# Nanobody design against an HTH merR-type domain-containing protein

The target is an HTH merR-type domain-containing protein from Pseudomonadota.

Target sequence: MTFTERELVETVGAITLRQLRLWVRRGWVVPAQGENGPVFDEADVARACLVCQLRCDMNVNDDAVPVVLALIDQLHGIRQELKAILGAIGDQPGDIRQRIRSAYRARGAAPE

Starting nanobody, numbered sequentially along the chain: EVQLVESGGGLVQAGGSLRLSCVASGITIGFNPMAWYRQPPGNERDWVATIGSSTIKYADSVKGRFTVSRDNAKNTLYLQMNSLEPEDTATYYCWDIMNNIWGQGTLVTVSS

This is the structural model for those sequences.
């Protein structure tokens, strides 16, 4: 599903068209370019909501916004890697999974 | 696993009412911006309503008839639909905008 600027503003409700255009200019939201202007996918809408939360709800200053966005992108990347690893472990037989679980607990769990 | 599950759809006569539920599991919906969309048969998804941390907005076509709410204790989003019309016939989806997660949808059929 794709969204125009107006559709994004309408859907989110807390974002003005002026704000959205500013955030695009600053590179905080990076839409594709369509024939009739920028086109936002669902990930772009989610990103615009996050920027709004940082600016509107938390009053994060302009210099800090790109730092926060970069950290969140790194966390998302780490989460995706962990999900892939856990999926691969989950595909193993139950005895292998139990051995992996035991080994993991022995490496980093609280002293017992 | 993270998922949103809609329920409460069904067949109803014009003028009737239904209450849709969207139960989240694997995540807490909290005060995340949540939306209801609907997809009429053979058409694209249309925006219905959005509930944010402090704002609630409705599409003009449903304003005054539909009410969105959430119950964080039950981790559930609701859509109360009153004065239903045949044009409201669609599959209804909930969307956690910031996390970019959609439910599988629940079918609402309004007969004349």
């Amino acid at each position: 599903m794709t969204f125009t600027e107006r559709e994004l503003v309408e859907t989110v409700g807390a974002i003005t068209l002026r704000q959205l255009r500013l955030w695009v200019r600053r590179g905080w939201v990076v839409p594709a370019q369509g024939e009739n202007g920028p086109v936002f996918d669902e990930a772009d809408v989610a990103r615009a909501c996050l920027v709004c939360q940082l600016r509107c709800d938390m009053n994060v200053n302009d210099d800090a916004v790109p730092v926060v966005l970069a950290l969140i992108d790194q966390l998302h990347g780490i989460r995706q890697e962990l999900k892939a690893i856990l999926g691969a472990i989950g595909d193993q037989p139950g005895d292998i999974r139990q051995r992996i679980r035991s080994a993991y607990r022995a490496r980093g769990a609280a002293p017992e | 696993e993270v998922q949103l599950v809609e329920s409460g759809g069904g067949l109803v006569q014009a003028g009737g009412s239904l209450r849709l539920s969207c139960v989240a599991s694997g995540i807490t919906i909290g005060f995340n911006p949540m939306a209801w969309y609907r997809q009429p048969p053979g058409n694209e998804r249309d925006w219905v309503a959005t509930i944010g941390s402090s704002t609630i907005k409705y599409a003009d076509s449903v304003k005054g008839r539909f009410t969105v709410s959430r119950d964080n204790a039950k981790n559930t989003l609701y859509l109360q639909m009153n004065s239903l019309e045949p044009e409201d016939t669609a599959t209804y989806y909930c969307w956690d905008i910031m996390n970019n997660i959609w439910g599988q949808g629940t079918l609402v059929t309004v007969s004349s």

Every structure and outcome here is a computational prediction, and none has been checked in the laboratory.

1. The first candidate, T50S/W95M/I97Y, ranks far lower than the starting design, our baseline. In the baseline, CDR2 residue Thr50 hydrogen-bonds to the backbone of target Thr11. In CDR3, Trp95 lies against target Phe3, Glu42 and Val45, and Ile97 against target Val45 and Cys49. The candidate cannot be placed reliably, and any of the replacements could be responsible.

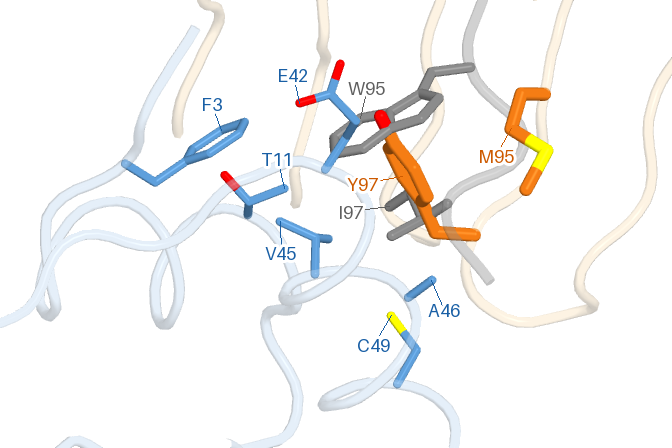
I97Y and W95M near target Phe3, Glu42, Val45 and Cys49, with old side chains gray, new ones orange and target residues blue. Throughout, dashed lines are the polar contacts of just the one model drawn; a bond that most other predictions lack is treated as absent in the text.

2. I97H/N100V is predicted to be very damaging, and no dependable binding mode emerges. Histidine puts a polar ring where Ile97 meets the nonpolar target pair Val45 and Cys49. Also in CDR3, valine removes the amide of Asn100 beside target Glu42.

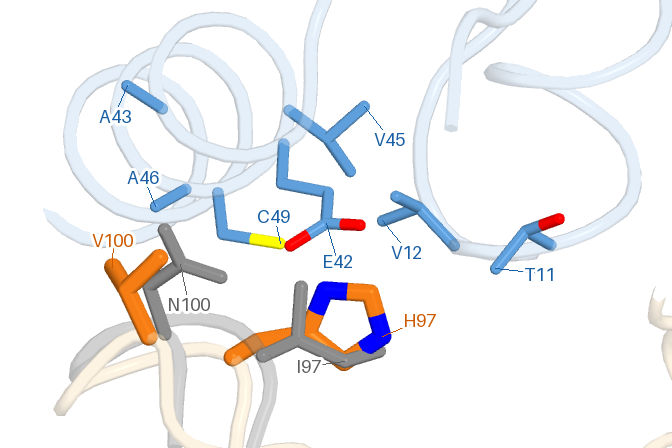
I97H and N100V laid onto the baseline pose, near target Glu42, Val45 and Cys49.

3. With K57H/I97K, predicted affinity decreases sharply and the binder's position becomes uncertain. Lys57, in CDR2, normally rests against target Gly13. Lysine at binder position 97 brings a charge to a hydrophobic contact, plausibly a costly change, although it is not tested alone.

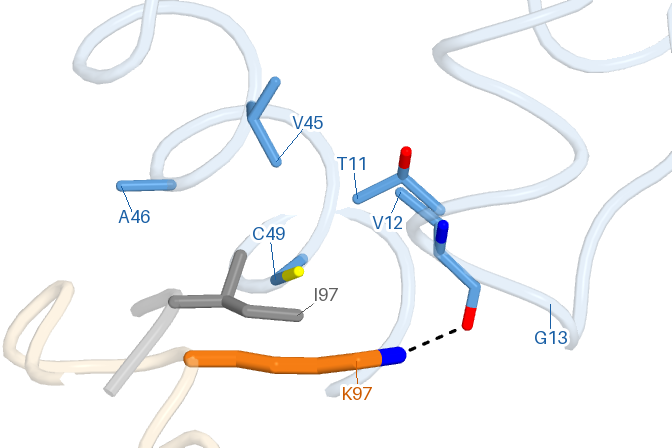
I97K beside target Val45, Ala46 and Cys49.

4. For P33W/T50L/K57H, the modelled interaction gets much weaker, with no convincing arrangement of the chains. Pro33, in CDR1, touches target Cys49, and tryptophan demands far more room. Leucine at binder position 50 also lacks the hydroxyl that can bond to the target backbone.

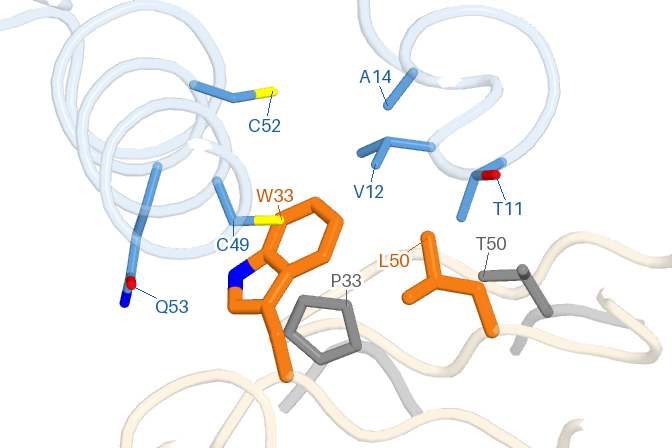
P33W and T50L near target Thr11, Val12, Cys49 and Gln53.

5. K57I/I97A falls far below the baseline in rank and has no settled pose. Alanine keeps binder position 97 nonpolar but shortens its reach toward target Val45 and Cys49. Size may therefore matter as well as hydrophobicity, though K57I could contribute.

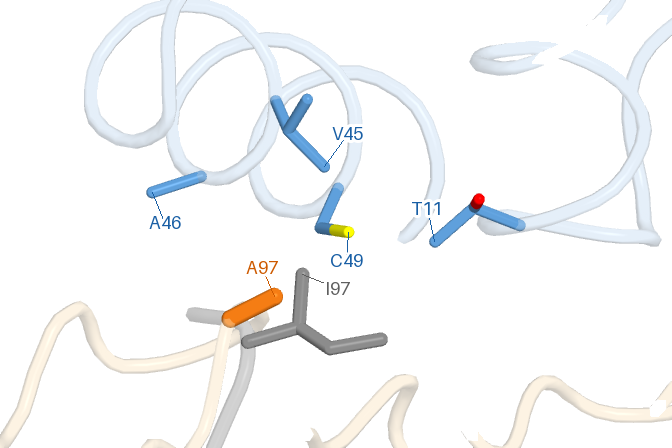
I97A facing target Val45, Ala46 and Cys49.

6. Next, S53T/W95I is predicted to be severely damaging, leaving the docking unresolved. Ser53, in CDR2, only grazes target Asp57, and threonine adds just a methyl group. The likelier culprit is the loss of the binder's Trp95, whose broad ring spans target Phe3, Glu42 and Val45.

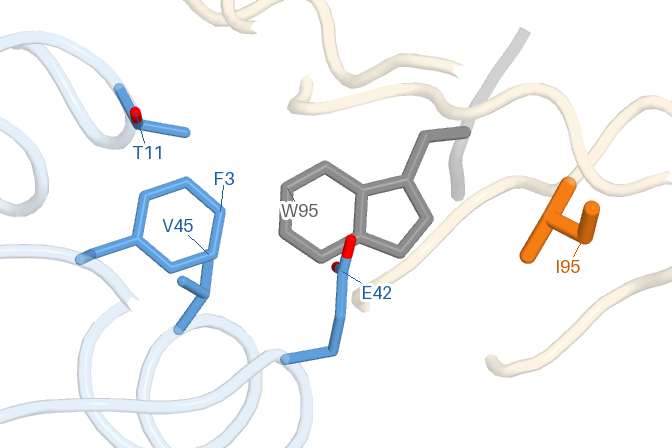
W95I near target Phe3, Glu42 and Val45.

7. K57Y/W95T/M98L brings a large decrease in predicted affinity, again without a trustworthy complex. Met98, in CDR3, contacts target Cys49, Leu50 and Gln53, and leucine makes that side chain shorter and branched. Threonine replaces the ring of the binder's Trp95 with something small and polar, a more drastic change.

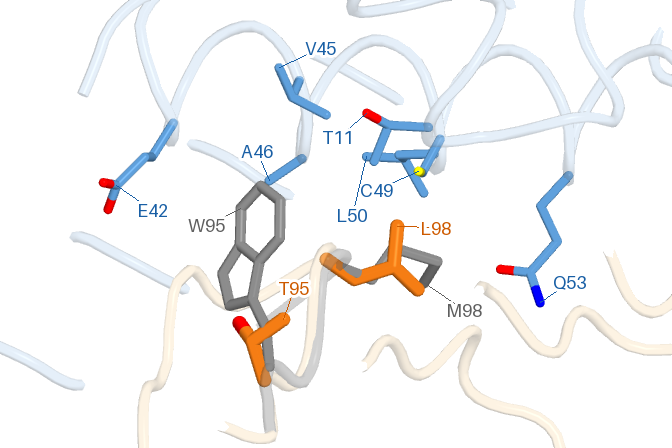
M98L and W95T laid onto the baseline pose, near target Glu42, Val45, Cys49, Leu50 and Gln53.

8. K57L/N100Y is predicted to be tolerated, ranking about level with the baseline. The binder, however, adopts a different pose. Its residue 57 leaves target Gly13 for Met1, Phe3 and Glu7, while its residue 100 moves from target Glu42 to Ala46. This says little about how either replacement fits the original arrangement, and we keep the starting design.

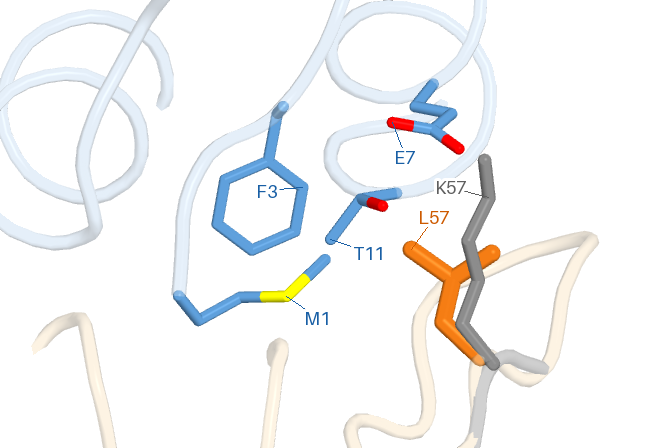
K57L near target Met1, Phe3 and Glu7, with the old binder laid onto the new pose.

9. The candidate P33T/K57V/W95Y ranks much lower and cannot be positioned with confidence. Threonine adds polarity beside target Cys49, and valine shortens the side chain by target Gly13. Tyrosine keeps binder position 95 aromatic, but its smaller ring may not cover what tryptophan does.

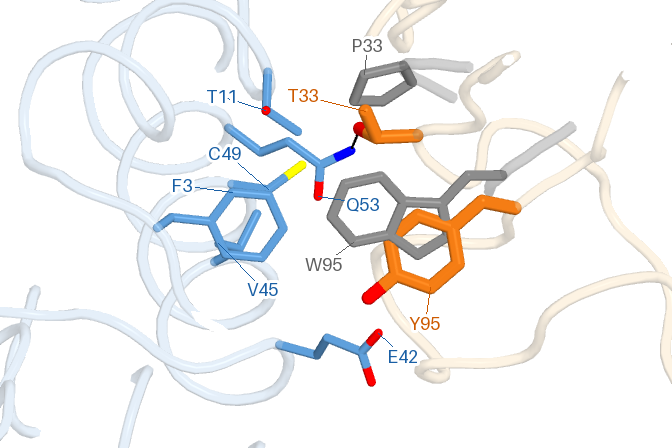
W95Y and P33T near target Phe3, Glu42, Val45 and Cys49.

10. With P33F/M98G, the modelled interaction gets much stronger. Where the binder's proline reaches only target Cys49, Phe33 meets Val12, Ala14, Cys49, Cys52 and Gln53, a largely nonpolar patch well suited to a phenyl ring. Gly98 gives up the methionine's contacts and just brushes target Ala46. Elsewhere in the binder, Thr55 gains contact with target Ala14, and framework Tyr37 loses its hydrogen bond to target Thr11. Since Met98 also lay against target Cys49 and Gln53, removing it may make room for the ring, but neither replacement is isolated. Both enter the new baseline.

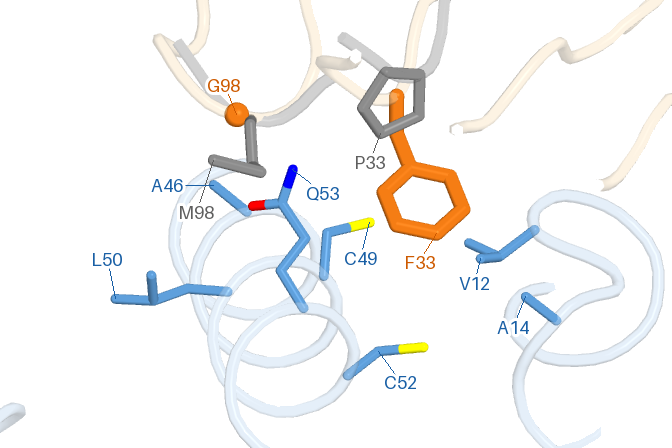
P33F and M98G near target Val12, Ala14, Cys49, Cys52 and Gln53.

11. Against that baseline, F33M/T50N is predicted to be highly damaging, and no reliable pose is found. Methionine is hydrophobic but lacks the rigid, flat face of the binder's Phe33. Asparagine changes the shape and reach of Thr50, which both touches target Thr11 and bonds to its backbone.

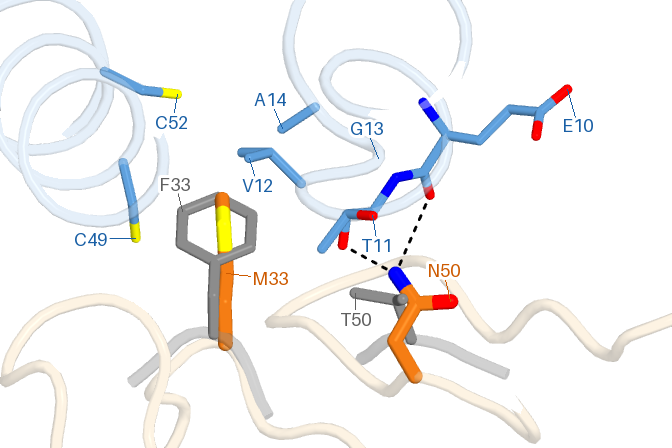
F33M and T50N near target Thr11, Val12, Cys49 and Cys52.

12. Predicted affinity decreases steeply for F33A/S54D/G98T. On the binder, Ala33 keeps only a faint contact with target Cys49, and Thr98 merely skims target Ala46, Cys49 and Gln53. CDR2 position 54 makes no lasting contact as serine or aspartate. The vacated phenylalanine site is the most plausible explanation.

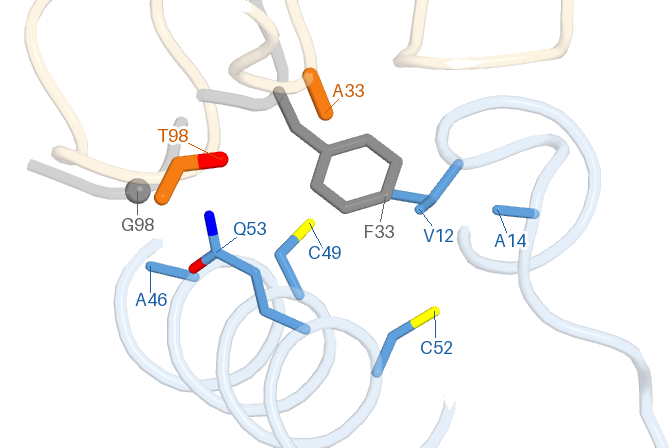
F33A and G98T near target Val12, Ala46, Cys49 and Gln53.

13. F31L/T50I/K57E ranks far lower, with its placement left in doubt. Phe31, in CDR1, has only a glancing contact with target Gln53 to lose. Isoleucine keeps the branching of the binder's Thr50 without its hydroxyl, and glutamate reverses the charge beside target Gly13. Their effects cannot be separated.

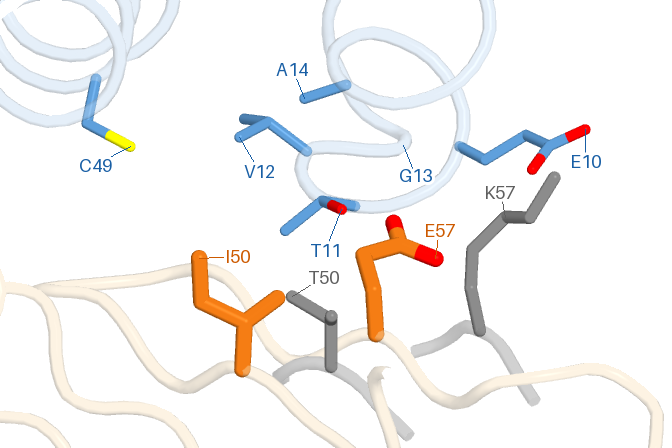
T50I and K57E near target Glu10, Thr11 and Gly13.

14. F31H/T55A/N100R leaves the modelled interaction essentially unchanged. The binder's His31 still grazes target Gln53, while its residues 33 and 55 lose contact with target Ala14. Arg100 lies against target Ala43 and Ala46 instead of Glu42, with no sign of a salt bridge. Binder Tyr37 regains its hydrogen bond to target Thr11, and Ile97 reaches target Ala46. Gains and losses may cancel, and the baseline stands.

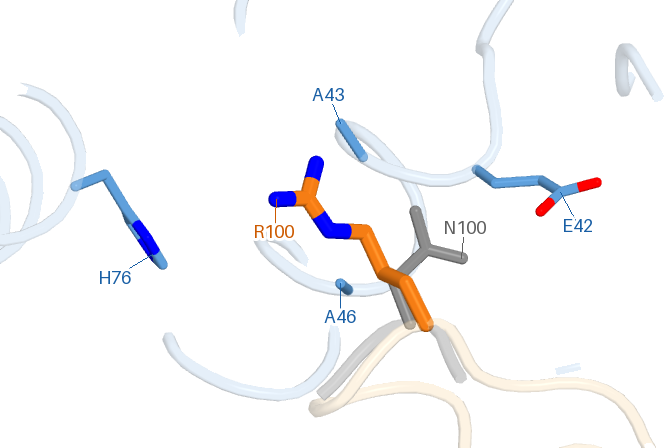
N100R near target Glu42, Ala43 and Ala46.

15. Under F33I/T50I, the modelled interaction gets far weaker and no clear pose survives. Isoleucine at binder position 33 probably covers less of the patch between target Val12 and Cys52 than phenylalanine does. At binder position 50, its side chain cannot hydrogen-bond to target Thr11.

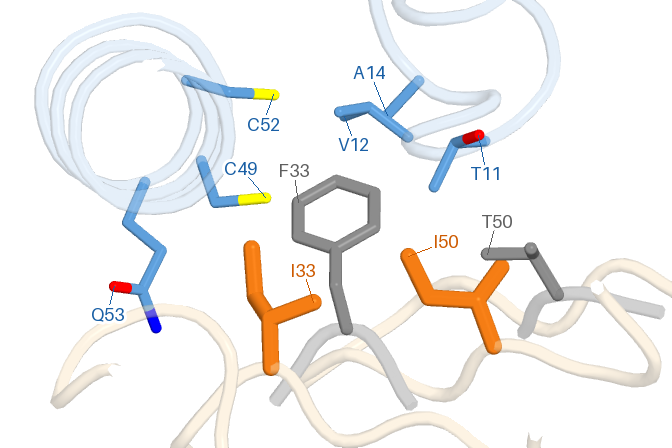
F33I and T50I near target Thr11, Val12, Cys49 and Cys52.

16. S54G/T55G/K57T, all in CDR2, is predicted to be advantageous. Neither glycine holds a steady contact, so binder position 55 loses target Ala14, while Thr57 keeps the contact with target Gly13. The gains lie elsewhere: binder Tyr37 settles against target Thr11 and hydrogen-bonds to it, and Ile97 adds target Ala46. A more flexible loop may let the binder seat better, but candidate 14 shows the same gains without ranking higher, so contacts do not fully explain the result. All three replacements join the baseline.

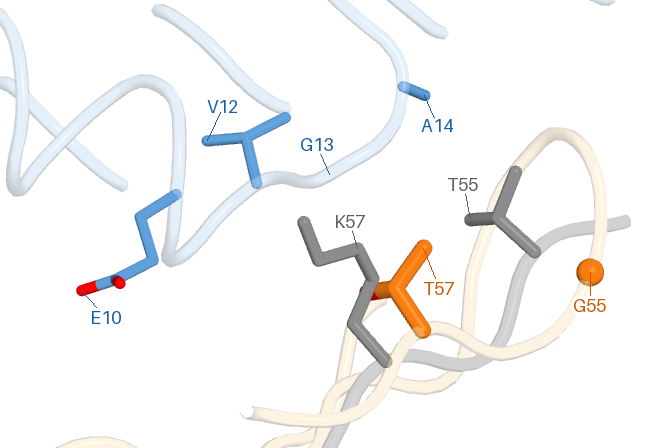
K57T and T55G near target Val12, Gly13 and Ala14.

17. T50N/S53H/I97T ranks far lower than this baseline. The binder's Asn50 bonds to the backbone of target Glu10 instead of Thr11, and Thr97 only skims the target surface at Val45, Ala46 and Cys49 that isoleucine covered. His53 keeps the hydrogen bond that Ser53 now makes to target Asp57 and adds packing there. Binder Trp95 gains target Thr11, but framework Trp47 loses it, and Thr57 loses target Gly13. The loosened packing probably outweighs the additions.

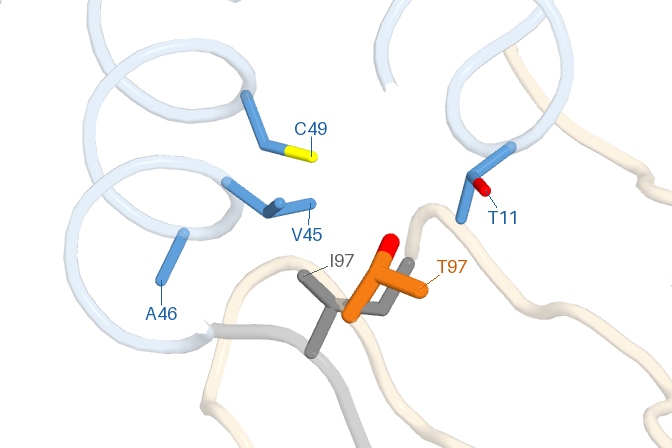
I97T near target Thr11, Val45, Ala46 and Cys49.

The best design overall is candidate 16, which carries P33F/S54G/T55G/K57T/M98G. It ranks far higher than the start, and its predicted interface is of moderate confidence.

Final sequence: EVQLVESGGGLVQAGGSLRLSCVASGITIGFNFMAWYRQPPGNERDWVATIGSGGITYADSVKGRFTVSRDNAKNTLYLQMNSLEPEDTATYYCWDIGNNIWGQGTLVTVSS

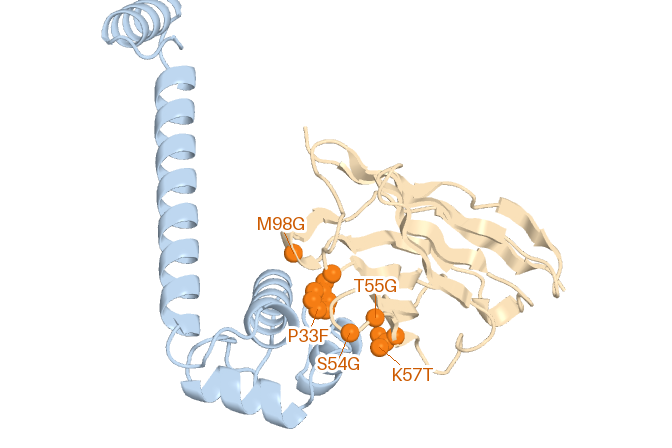
The final complex, with the target pale blue, the binder pale orange and side chains that differ from the start as orange spheres.

So what does this target want? The predictions favor a binder with nonpolar side chains of particular shapes: Phe33 across target Val12, Ala14, Cys49, Cys52 and Gln53, paired with Gly98; Trp95 over target Phe3, Glu42 and Val45; and Ile97 along target Val45, Ala46 and Cys49.

Around these, they favor well-placed hydrogen bonds from binder Thr50 and Tyr37 to target Thr11, from Ser53 to target Asp57, and from framework Trp102 to target Glu42. The binder's framework also covers target Met1 with Tyr37, Arg45 and Trp102, and target Glu10 and Thr11 with Trp47, although none of these residues is varied. CDR2 does well with Gly54, Gly55 and Thr57 together, and binder positions 31 and 100 appear more permissive.

The predictions argue against replacing the binder's Thr50, Trp95 or Ile97, or exchanging Phe33 for a smaller or nonaromatic side chain. Every candidate that does so ranks far lower, though each carries several replacements, so the case for any single position remains an inference.